The starting design is an antibody Fv modelled against a DUF2188 domain-containing protein from Mycobacteriaceae.

Target sequence: MSRPDINAGAWYLRARPDGSWDVCEPTTGEAYARVTGDPETGELRVSGDPIAGEAGAEAVRRFLRQFVP

Starting design: VH: EVQLVESGGGLVQPGGSLRLSCAASGYTIGDYIMNWVRQAPGKGLEWVGMIFPLMDIIRYNQKFKDRFTISVDKSKNTLYLQMNSLRAEDTAVYYCARTDTGNPDGHFAYWGQGTLVTVSS VL: DIQMTQSPSSLSASVGDRVTITCRASKTIDDDLAWYQQKPGKAPKLLIYSASTLESGVPSRFSGSGSGTDFTLTISSLQPEDFATYYCQQGYSNPATFGQGTKVEIK

This is the structural model for those sequences.
């Protein structure tokens, strides 16, 4: 699945080939969480660090909202 | 420099069809959300729909879903709006616009000059 | 669909005046609100996005505020080139929708 990277300010969301995003610290590139989302429903799945995960989920939710029918 | 240029507008009779084009330059159209927005004379702005080729997503304002079709020809870097079964209320200036993907709040950073469609007997 | 209601529909003002235009959404749109300026015969021009972020090249006399449902565009000192129609737009959910517009005229 082709997805764009998302710049979420304090976090950088790096798109993965499977359609998920790694929630990365932008200066080190280290991934702290993962977010998966469905552009048809807007449903999210989040794993990893709770703080990074919540921030990543909010960024992905905002991004996917543009596509939900 | 990003530029968007619409063409293909003109006079058409009710029930007719018309295809609008939006030629993009300064970027690769397939990598961005592209929109059609229209404005009836003396009226406000109305979103028609969008295409995001990178993710294979097309979305329509439901009022146009069965009559209008959005597509992209990547080789020509061009967005299209196919309009069928045209009615007098479809008379408007039609704009193409690009959504800024860096800030996913759904705003339109770049607009073409518009092309006028007049549907009249 | 999210309805966007602008107020006022039109106003008359003098150069140098502070102008305030409001926009109300029928349900929360967080800060997914843009403001556009449109002059006759021209395409809309983006002024403000994300409710309060000034677009590059837009004069600092323009500012935006608000979140949720109530939003404001302010022109701190109106200039001759600012006589135009202004639109708000939500990008929160499909379909994207616009306010009906506010025409700012010279007094």
């Amino acid at each position: 699945m082709s997805r764009p990277d998302i710049n979420a300010g304090a976090w950088y969301l790096r798109a993965r080939p499977d359609g998920s995003w790694d929630v990365c610290e932008p200066t080190t590139g280290e991934a702290y969480a993962r977010v998966t989302g469905d552009p048809e429903t807007g449903e999210l799945r989040v794993s990893g660090d709770p703080i990074a995960g919540e921030a990543g989920a909010e960024a992905v939710r905002r991004f996917l909202r543009q596509f939900v029918p | 420099e990003v530029q968007l240029v619409e063409s293909g507008g003109g006079l058409v009779q009710p029930g007719g069809s018309l295809r609008l084009s939006c030629a993009a330059s300064g970027y690769t159209i397939g990598d961005y959300i592209m929109n059609w927005v229209r404005q009836a004379p003396g009226k406000g702005l109305e979103w028609v729909g969008m295409i995001f080729p990178l993710m294979d997503i097309i979305r329509y304002n439901q009022k146009f879903k069965d009559r209008f079709t959005i597509s992209v020809d990547k080789s020509k870097n061009t967005l299209y709006l196919q309009m069928n079964s045209l009615r007098a209320e479809d008379t408007a200036v039609y704009y193409c616009a690009r959504t800024d993907t860096g800030n996913p709040d759904g705003h339109f950073a770049y607009w073409g000059q518009g092309t006028l469609v007049t549907v009249s007997s | 669909d999210i309805q966007m209601t602008q107020s006022p529909s039109s106003l008359s003002a003098s150069v140098g005046d502070r102008v305030t235009i409001t926009c109300r959404a029928s349900k929360t749109i967080d800060d997914d609100l843009a403001w556009y300026q449109q002059k006759p015969g021209k395409a809309p021009k983006l002024l403000i996005y994300s409710a309060s972020t000034l677009e590059s090249g837009v004069p600092s006399r323009f500012s935006g505020s608000g979140s949720g449902t109530d939003f404001t565009l302010t022109i701190s000192s109106l200039q001759p080139e600012d006589f135009a129609t202004y639109y708000c737009q939500q990008g929160y959910s499909n379909p994207a929708t616009f306010g009906q517009g506010t025409k700012v005229e010279i007094k």

Numbering is sequential along each chain. The structures and all effects on binding are computed, with none measured experimentally.

The Fv sits across a helix of the target and the loops beside it. Heavy-chain I33, M50, F52, I57 and R59 surround target F67, while heavy-chain L54 and M55 reach the target's N-terminal loop. Light-chain D30, D31 and D32 form salt bridges with target R62 and R65, and light-chain Y92 and N94 meet the end of the helix. This design is the first parent, and each mutant is compared with the parent from which it is made.

The first mutant combines L to G at heavy-chain position 54 with P to G at heavy-chain position 104. The leucine rests against target S2 and P4, and the proline against target F63. Placed in the parent, the pair shifts predicted binding unfavorably and is not kept. Heavy-chain G54 makes a backbone hydrogen bond to target S2, and G104 only grazes the helix. Heavy-chain G102 and D105 gain polar contacts, but light-chain D32 loses its salt bridges. Lost nonpolar surface and looser loops may both contribute.

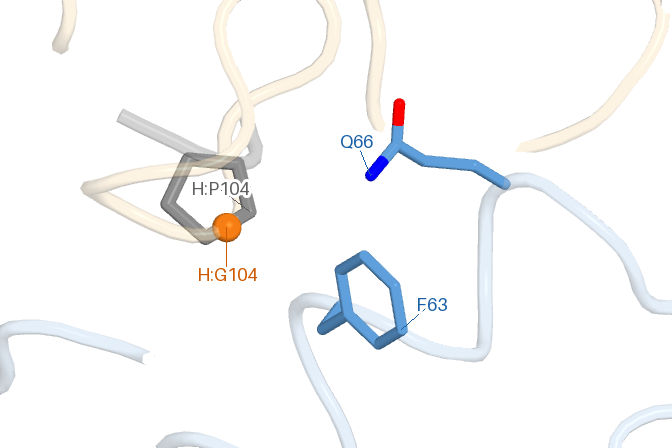
P to G at heavy-chain position 104 near target F63 and Q66, with the old side chain gray, the new one orange and target residues blue. Each close-up shows one of several predicted models, with close polar atoms joined by dashes; only those that persist from model to model count as bonds in the text.

The next substitution is I to Y at heavy-chain position 57, where the isoleucine lies against target P39 and F67. The mutant behaves in the model as a severely compromised binder. No reliable complex is obtained, so the cause is uncertain, but an aromatic ring may be too large for this space.

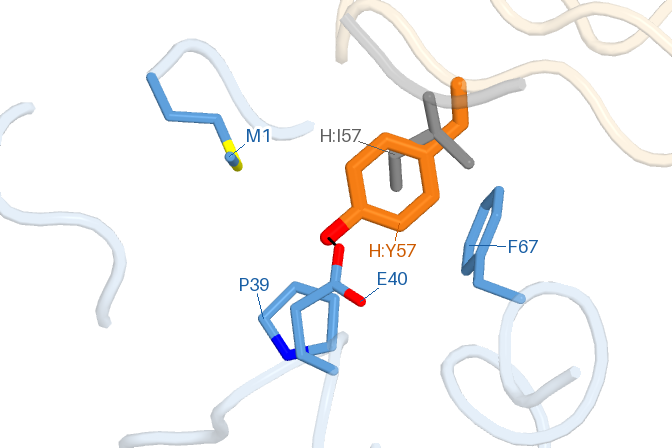
I to Y at heavy-chain position 57, with target M1, P39, E40 and F67.

Light-chain D30 forms a salt bridge with target R65 while lying close to the like charge of target E58. Relative to the parent, D to S at position 30 is predicted to bind about the same, and the aspartate stays. The serine has no lasting contact with the target. Losing an attraction and a repulsion together may roughly cancel.

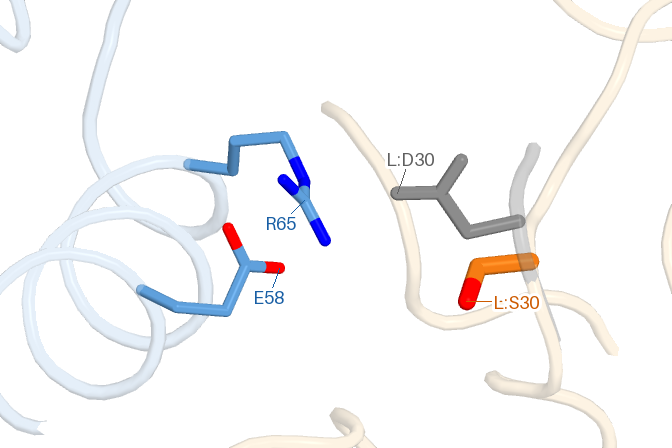
D to S at light-chain position 30, with target E58 and R65.

In CDR-H2, F to Y at heavy-chain position 52 adds a hydroxyl to a ring that touches target P4 and F67. Predicted affinity increases, and this mutant becomes the parent. The tyrosine remains against target F67 and makes no new hydrogen bond to the target, so the contacts do not explain the gain.

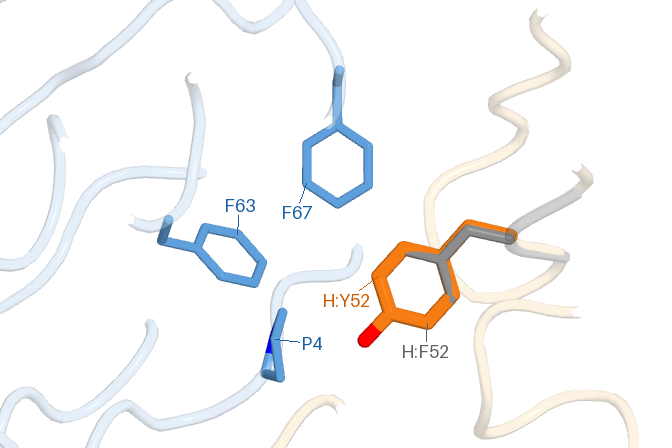
F to Y at heavy-chain position 52, with target P4, F63 and F67.

Heavy-chain R59 forms a salt bridge with target E40, hydrogen-bonds to the backbone of target F67 and touches target P69. With R to N at position 59, predicted binding deteriorates sharply. The asparagine only brushes target Q66 and F67, and heavy-chain I57 loses target P39. New contacts from CDR-H3 and light-chain N94 do not compensate. A short, neutral side chain probably cannot replace the reach and charge of arginine.

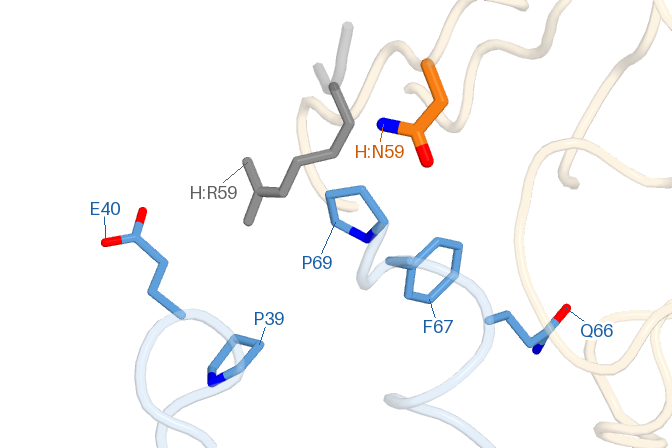
R to N at heavy-chain position 59, with target P39, E40, Q66, F67 and P69.

The substitution M to Q at heavy-chain position 50 alters another neighbor of target F67. Set against the parent, the mutant shows inferior computed binding. Glutamine still reaches that ring, which suggests that a polar amide suits it less well than the nonpolar thioether of methionine.

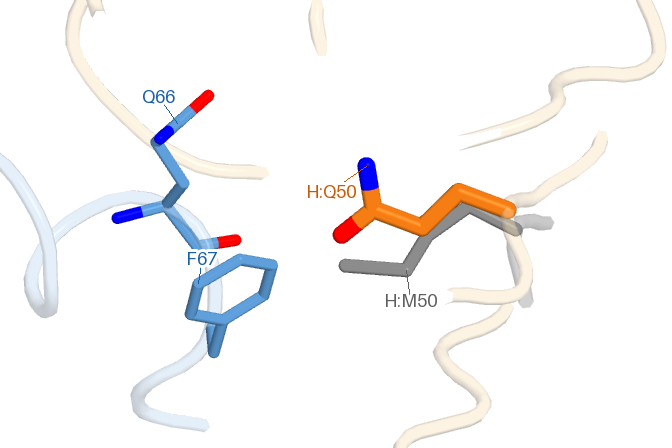
M to Q at heavy-chain position 50, with target Q66 and F67.

The same methionine, in contact with target F67, is next changed by M to S at heavy-chain position 50. This moves predicted binding in an unfavorable direction. The serine has no steady hold on the target. Taken with the glutamine result, this suggests that the position needs both length and nonpolar character, and methionine is retained.

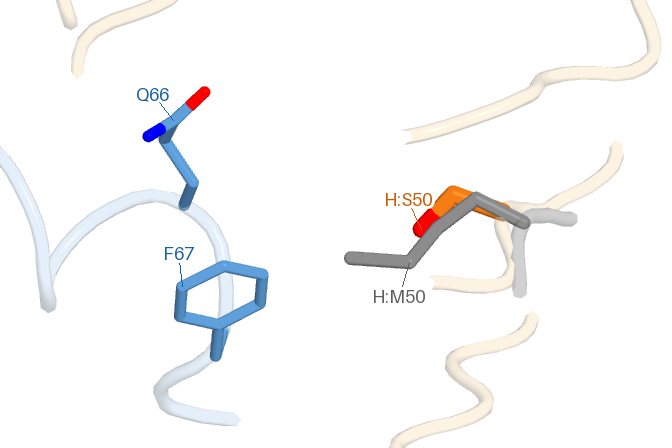
M to S at heavy-chain position 50, with target Q66 and F67.

The substitution Y to W at heavy-chain position 52 enlarges the ring that lies against target F67. The mutant is modelled as a much poorer binder. It cannot be placed on the target with confidence, possibly because the indole is too bulky for a site that accepts phenylalanine and tyrosine.

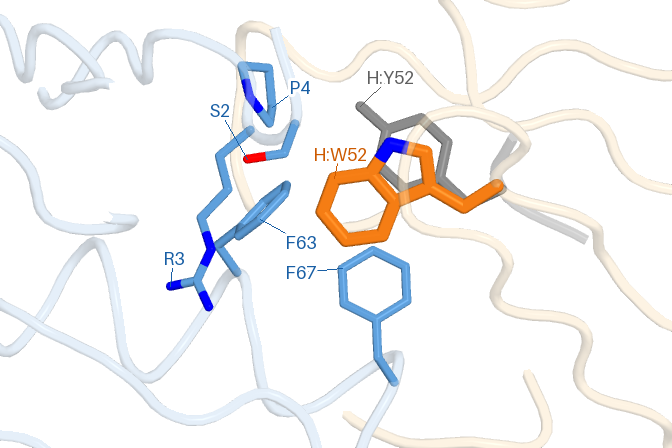
Y to W at heavy-chain position 52, with target S2, R3, P4, F63 and F67.

In CDR-H3, N to P at heavy-chain position 103 is paired with P to Y at heavy-chain position 104. The asparagine skims target R62, and the original proline touches target R62 and F63. The double mutant is expected to bind better and becomes the parent. Heavy-chain P103 still only skims target R62, whereas Y104 lies against target I6 and F63 and hydrogen-bonds to the backbone of target D5. The tyrosine may bridge the helix and the N-terminal loop while the proline steadies CDR-H3, but the effects of the two are not separated.

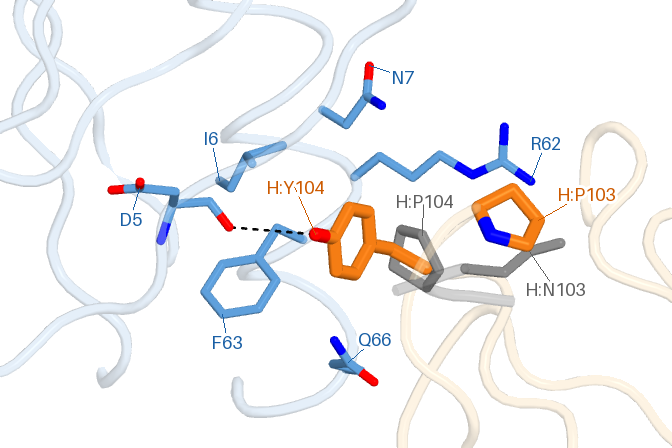
N to P and P to Y at heavy-chain positions 103 and 104, with target D5, I6, N7, R62, F63 and Q66.

The substitution D to N at light-chain position 31 removes the charge from a residue that forms a salt bridge with target R62. Computed affinity roughly matches that of the parent, which is unchanged. The asparagine hydrogen-bonds to the same arginine, so a neutral polar partner appears sufficient here.

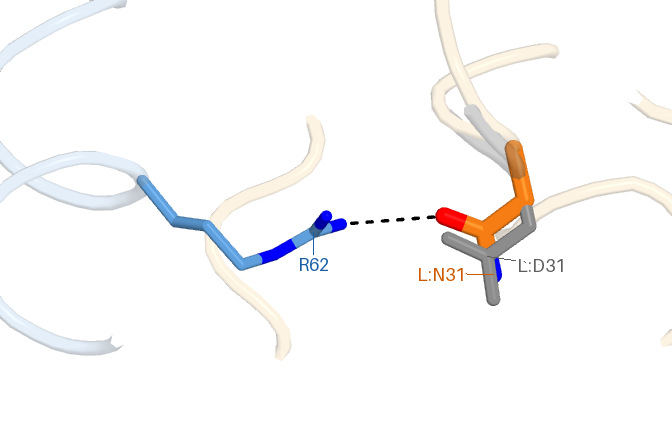
D to N at light-chain position 31, with target R62.

Another mutant, Y to A at heavy-chain position 52, removes the ring beside target F67. Predicted binding falls steeply. The alanine still touches that residue, and heavy-chain M50 and M55 gain contacts with target Q66 and F67, respectively, while heavy-chain R59 loses target P69. A methyl group probably leaves space that these neighbors cannot adequately fill.

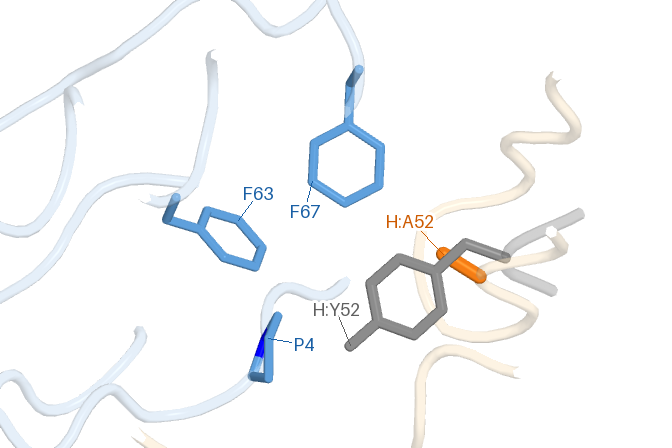
Y to A at heavy-chain position 52, with target P4, F63 and F67.

The next mutant combines Y to N at heavy-chain position 52 with Y to G at light-chain position 92. These tyrosines lie against target F67 and R65, respectively. Its modelled binding proves far inferior to that of the parent, and no dependable binding geometry emerges. Loss of the heavy-chain ring could suffice, given the alanine result, so the importance of light-chain Y92 remains unresolved.

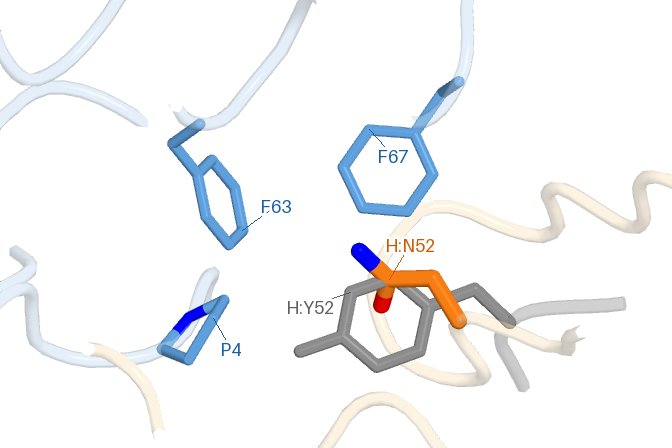
Y to N at heavy-chain position 52, with target P4, F63 and F67.

Two heavy-chain substitutions follow together, I to T at position 33 and M to K at position 55. The isoleucine touches target F67, and the methionine spans target R3, P4, P39 and F63. In the parent, they shift predicted binding very unfavorably, and the model finds no convincing complex. Both make nonpolar contacts more polar, and lysine would bring a positive charge near target R3, but neither can be singled out.

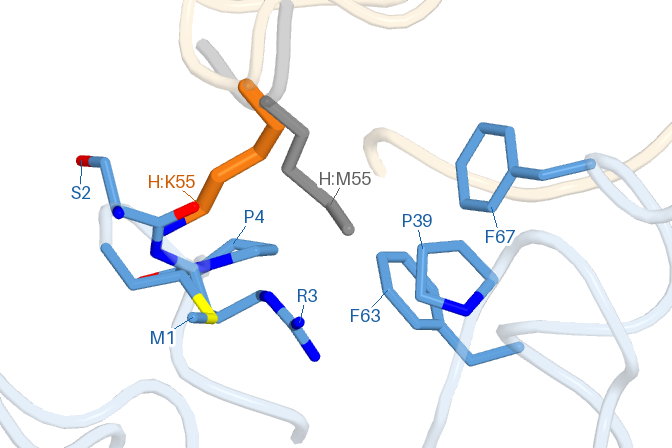
M to K at heavy-chain position 55, with the mutant laid onto the parent's pose beside target R3, P4, P39 and F63.

The substitution R to V at heavy-chain position 59 replaces the arginine that engages target E40, F67 and P69. The mutant behaves computationally as a greatly weakened binder. Valine touches target F67 but supplies neither the salt bridge nor the hydrogen bond. Among other rearrangements, heavy-chain M55 and I57 lose target P39, and light-chain D30 loses target R65. As with asparagine, the likely deficit is a long, charged side chain that secures the target loop carrying P39 and E40.

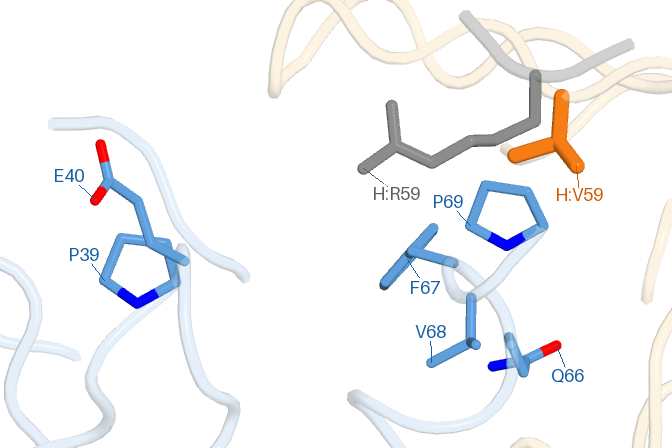
R to V at heavy-chain position 59, with target P39, E40, F67 and P69.

The substitution L to G at heavy-chain position 54 is now made alone, removing the side chain that covers target S2 and P4. It is predicted to bind far worse than the parent. Glycine makes only a faint contact with target S2, and a new contact between heavy-chain Y104 and target Q66 does not offset the loss. The leucine probably helps hold the target's N-terminal loop, consistent with the earlier double glycine mutant.

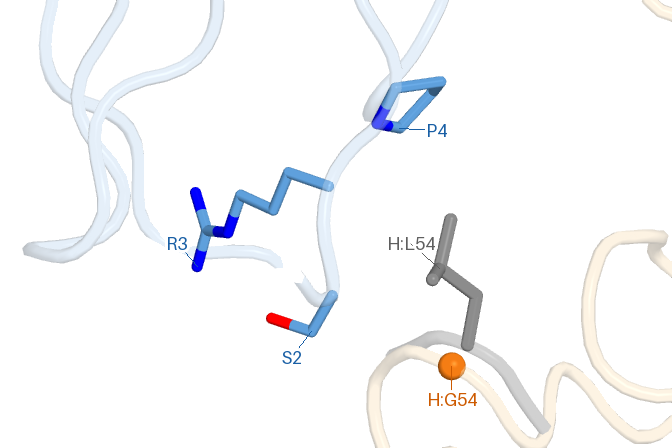
L to G at heavy-chain position 54, with target S2, R3 and P4.

Light-chain N94, in CDR-L3, hydrogen-bonds to the backbone of target Q66 and V68. With N to V at position 94, predicted affinity rises, and the mutant becomes the parent. Valine nestles against target F67 and V68, and its own backbone hydrogen-bonds to that of V68. Heavy-chain R59 also trades its contact with target P69 for a hydrogen bond to the backbone of target P39. The gain plausibly comes from extending the nonpolar cluster while keeping a backbone link.

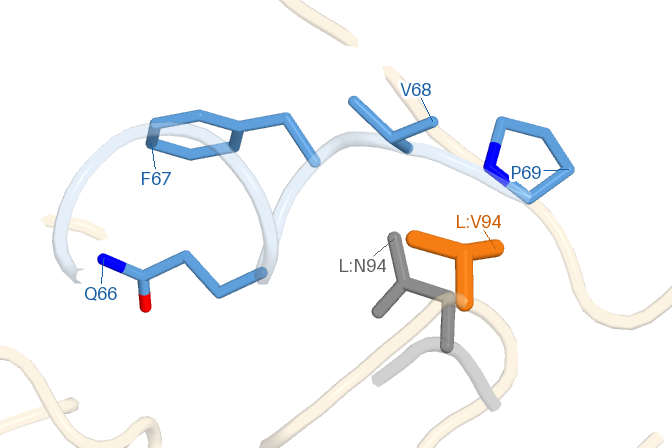
N to V at light-chain position 94, with target Q66, F67, V68 and P69.

In this parent, Y to W at heavy-chain position 52 is combined with P to L at heavy-chain position 103. The tyrosine touches target P4 and F67, and the proline backbone hydrogen-bonds to target R62. Computed binding deteriorates greatly, and the placement of the Fv becomes unreliable. Tryptophan alone had the same effect in an earlier parent, so little can be concluded about the leucine.

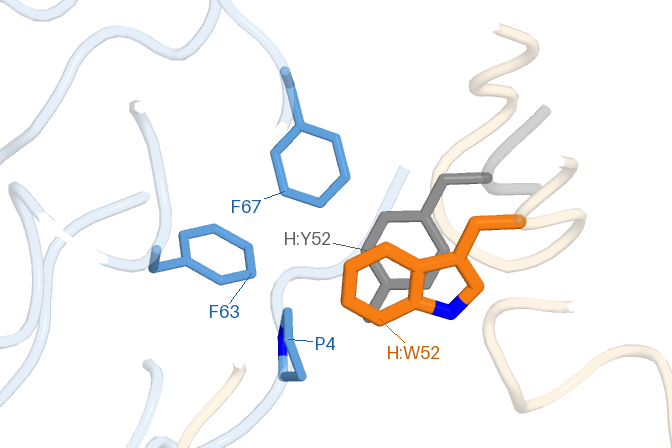
Y to W at heavy-chain position 52, with target P4, F63 and F67.

The substitution G to L at heavy-chain position 102 adds a side chain where the parent has no persistent target contact. Set against the parent, the mutant has superior predicted binding and is carried forward. The leucine rests against target N7. Heavy-chain L54 gains target R3, and light-chain S50 hydrogen-bonds to target R62, although heavy-chain R59 loses its bond to target P39 and light-chain D30 its close packing with target R65. Added coverage of the N-terminal loop and a less flexible CDR-H3 are plausible reasons.

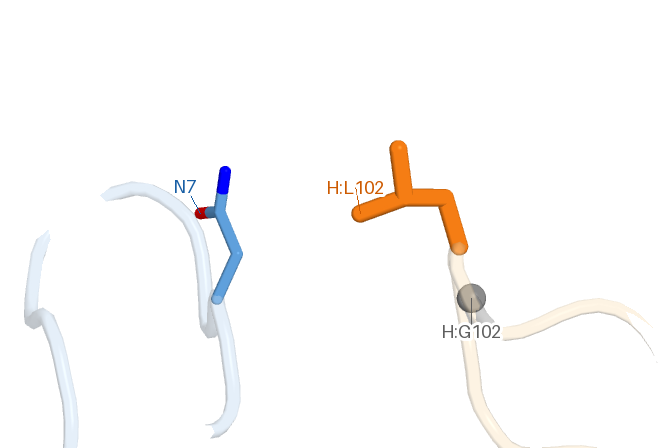
G to L at heavy-chain position 102, with target N7.

This mutant is the best design overall, with a confidently modelled interface and far better predicted binding than the starting design. It carries heavy-chain F to Y at position 52, G to L at 102, N to P at 103 and P to Y at 104, together with light-chain N to V at position 94.

Final design: VH: EVQLVESGGGLVQPGGSLRLSCAASGYTIGDYIMNWVRQAPGKGLEWVGMIYPLMDIIRYNQKFKDRFTISVDKSKNTLYLQMNSLRAEDTAVYYCARTDTLPYDGHFAYWGQGTLVTVSS VL: DIQMTQSPSSLSASVGDRVTITCRASKTIDDDLAWYQQKPGKAPKLLIYSASTLESGVPSRFSGSGSGTDFTLTISSLQPEDFATYYCQQGYSVPATFGQGTKVEIK

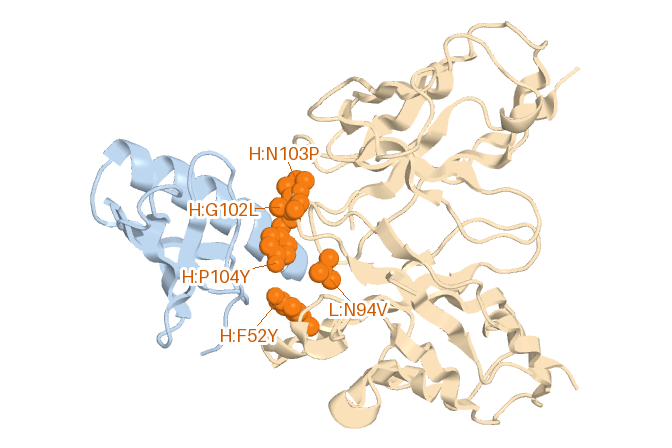
The whole final complex, with the target pale blue, the binder pale orange and side chains that differ from the start as orange spheres.

The predictions favor a closely fitted, largely nonpolar enclosure for target F67, built from heavy-chain I33, M50, Y52 and I57 and light-chain V94. Tyrosine is the preferred residue among those tried at heavy-chain position 52, and position 50 appears to need a long nonpolar side chain. At the edge of this cluster, the models favor heavy-chain R59, which reaches both target E40 and the backbone of target F67. They also favor covering the target's N-terminal loop and F63 with heavy-chain L54, M55, L102 and Y104, the last introduced together with P103.

Target R62 and R65 are met by acidic and polar light-chain residues. D32 engages both in the final model but is never substituted, whereas D30 and D31 can each lose their charge with little predicted effect. The changes that the predictions argue against are crowding the heavy chain with tryptophan at position 52 or tyrosine at 57, stripping the side chain at 52 or 54, placing polar residues at 50, and exchanging the arginine at 59 for a short neutral residue.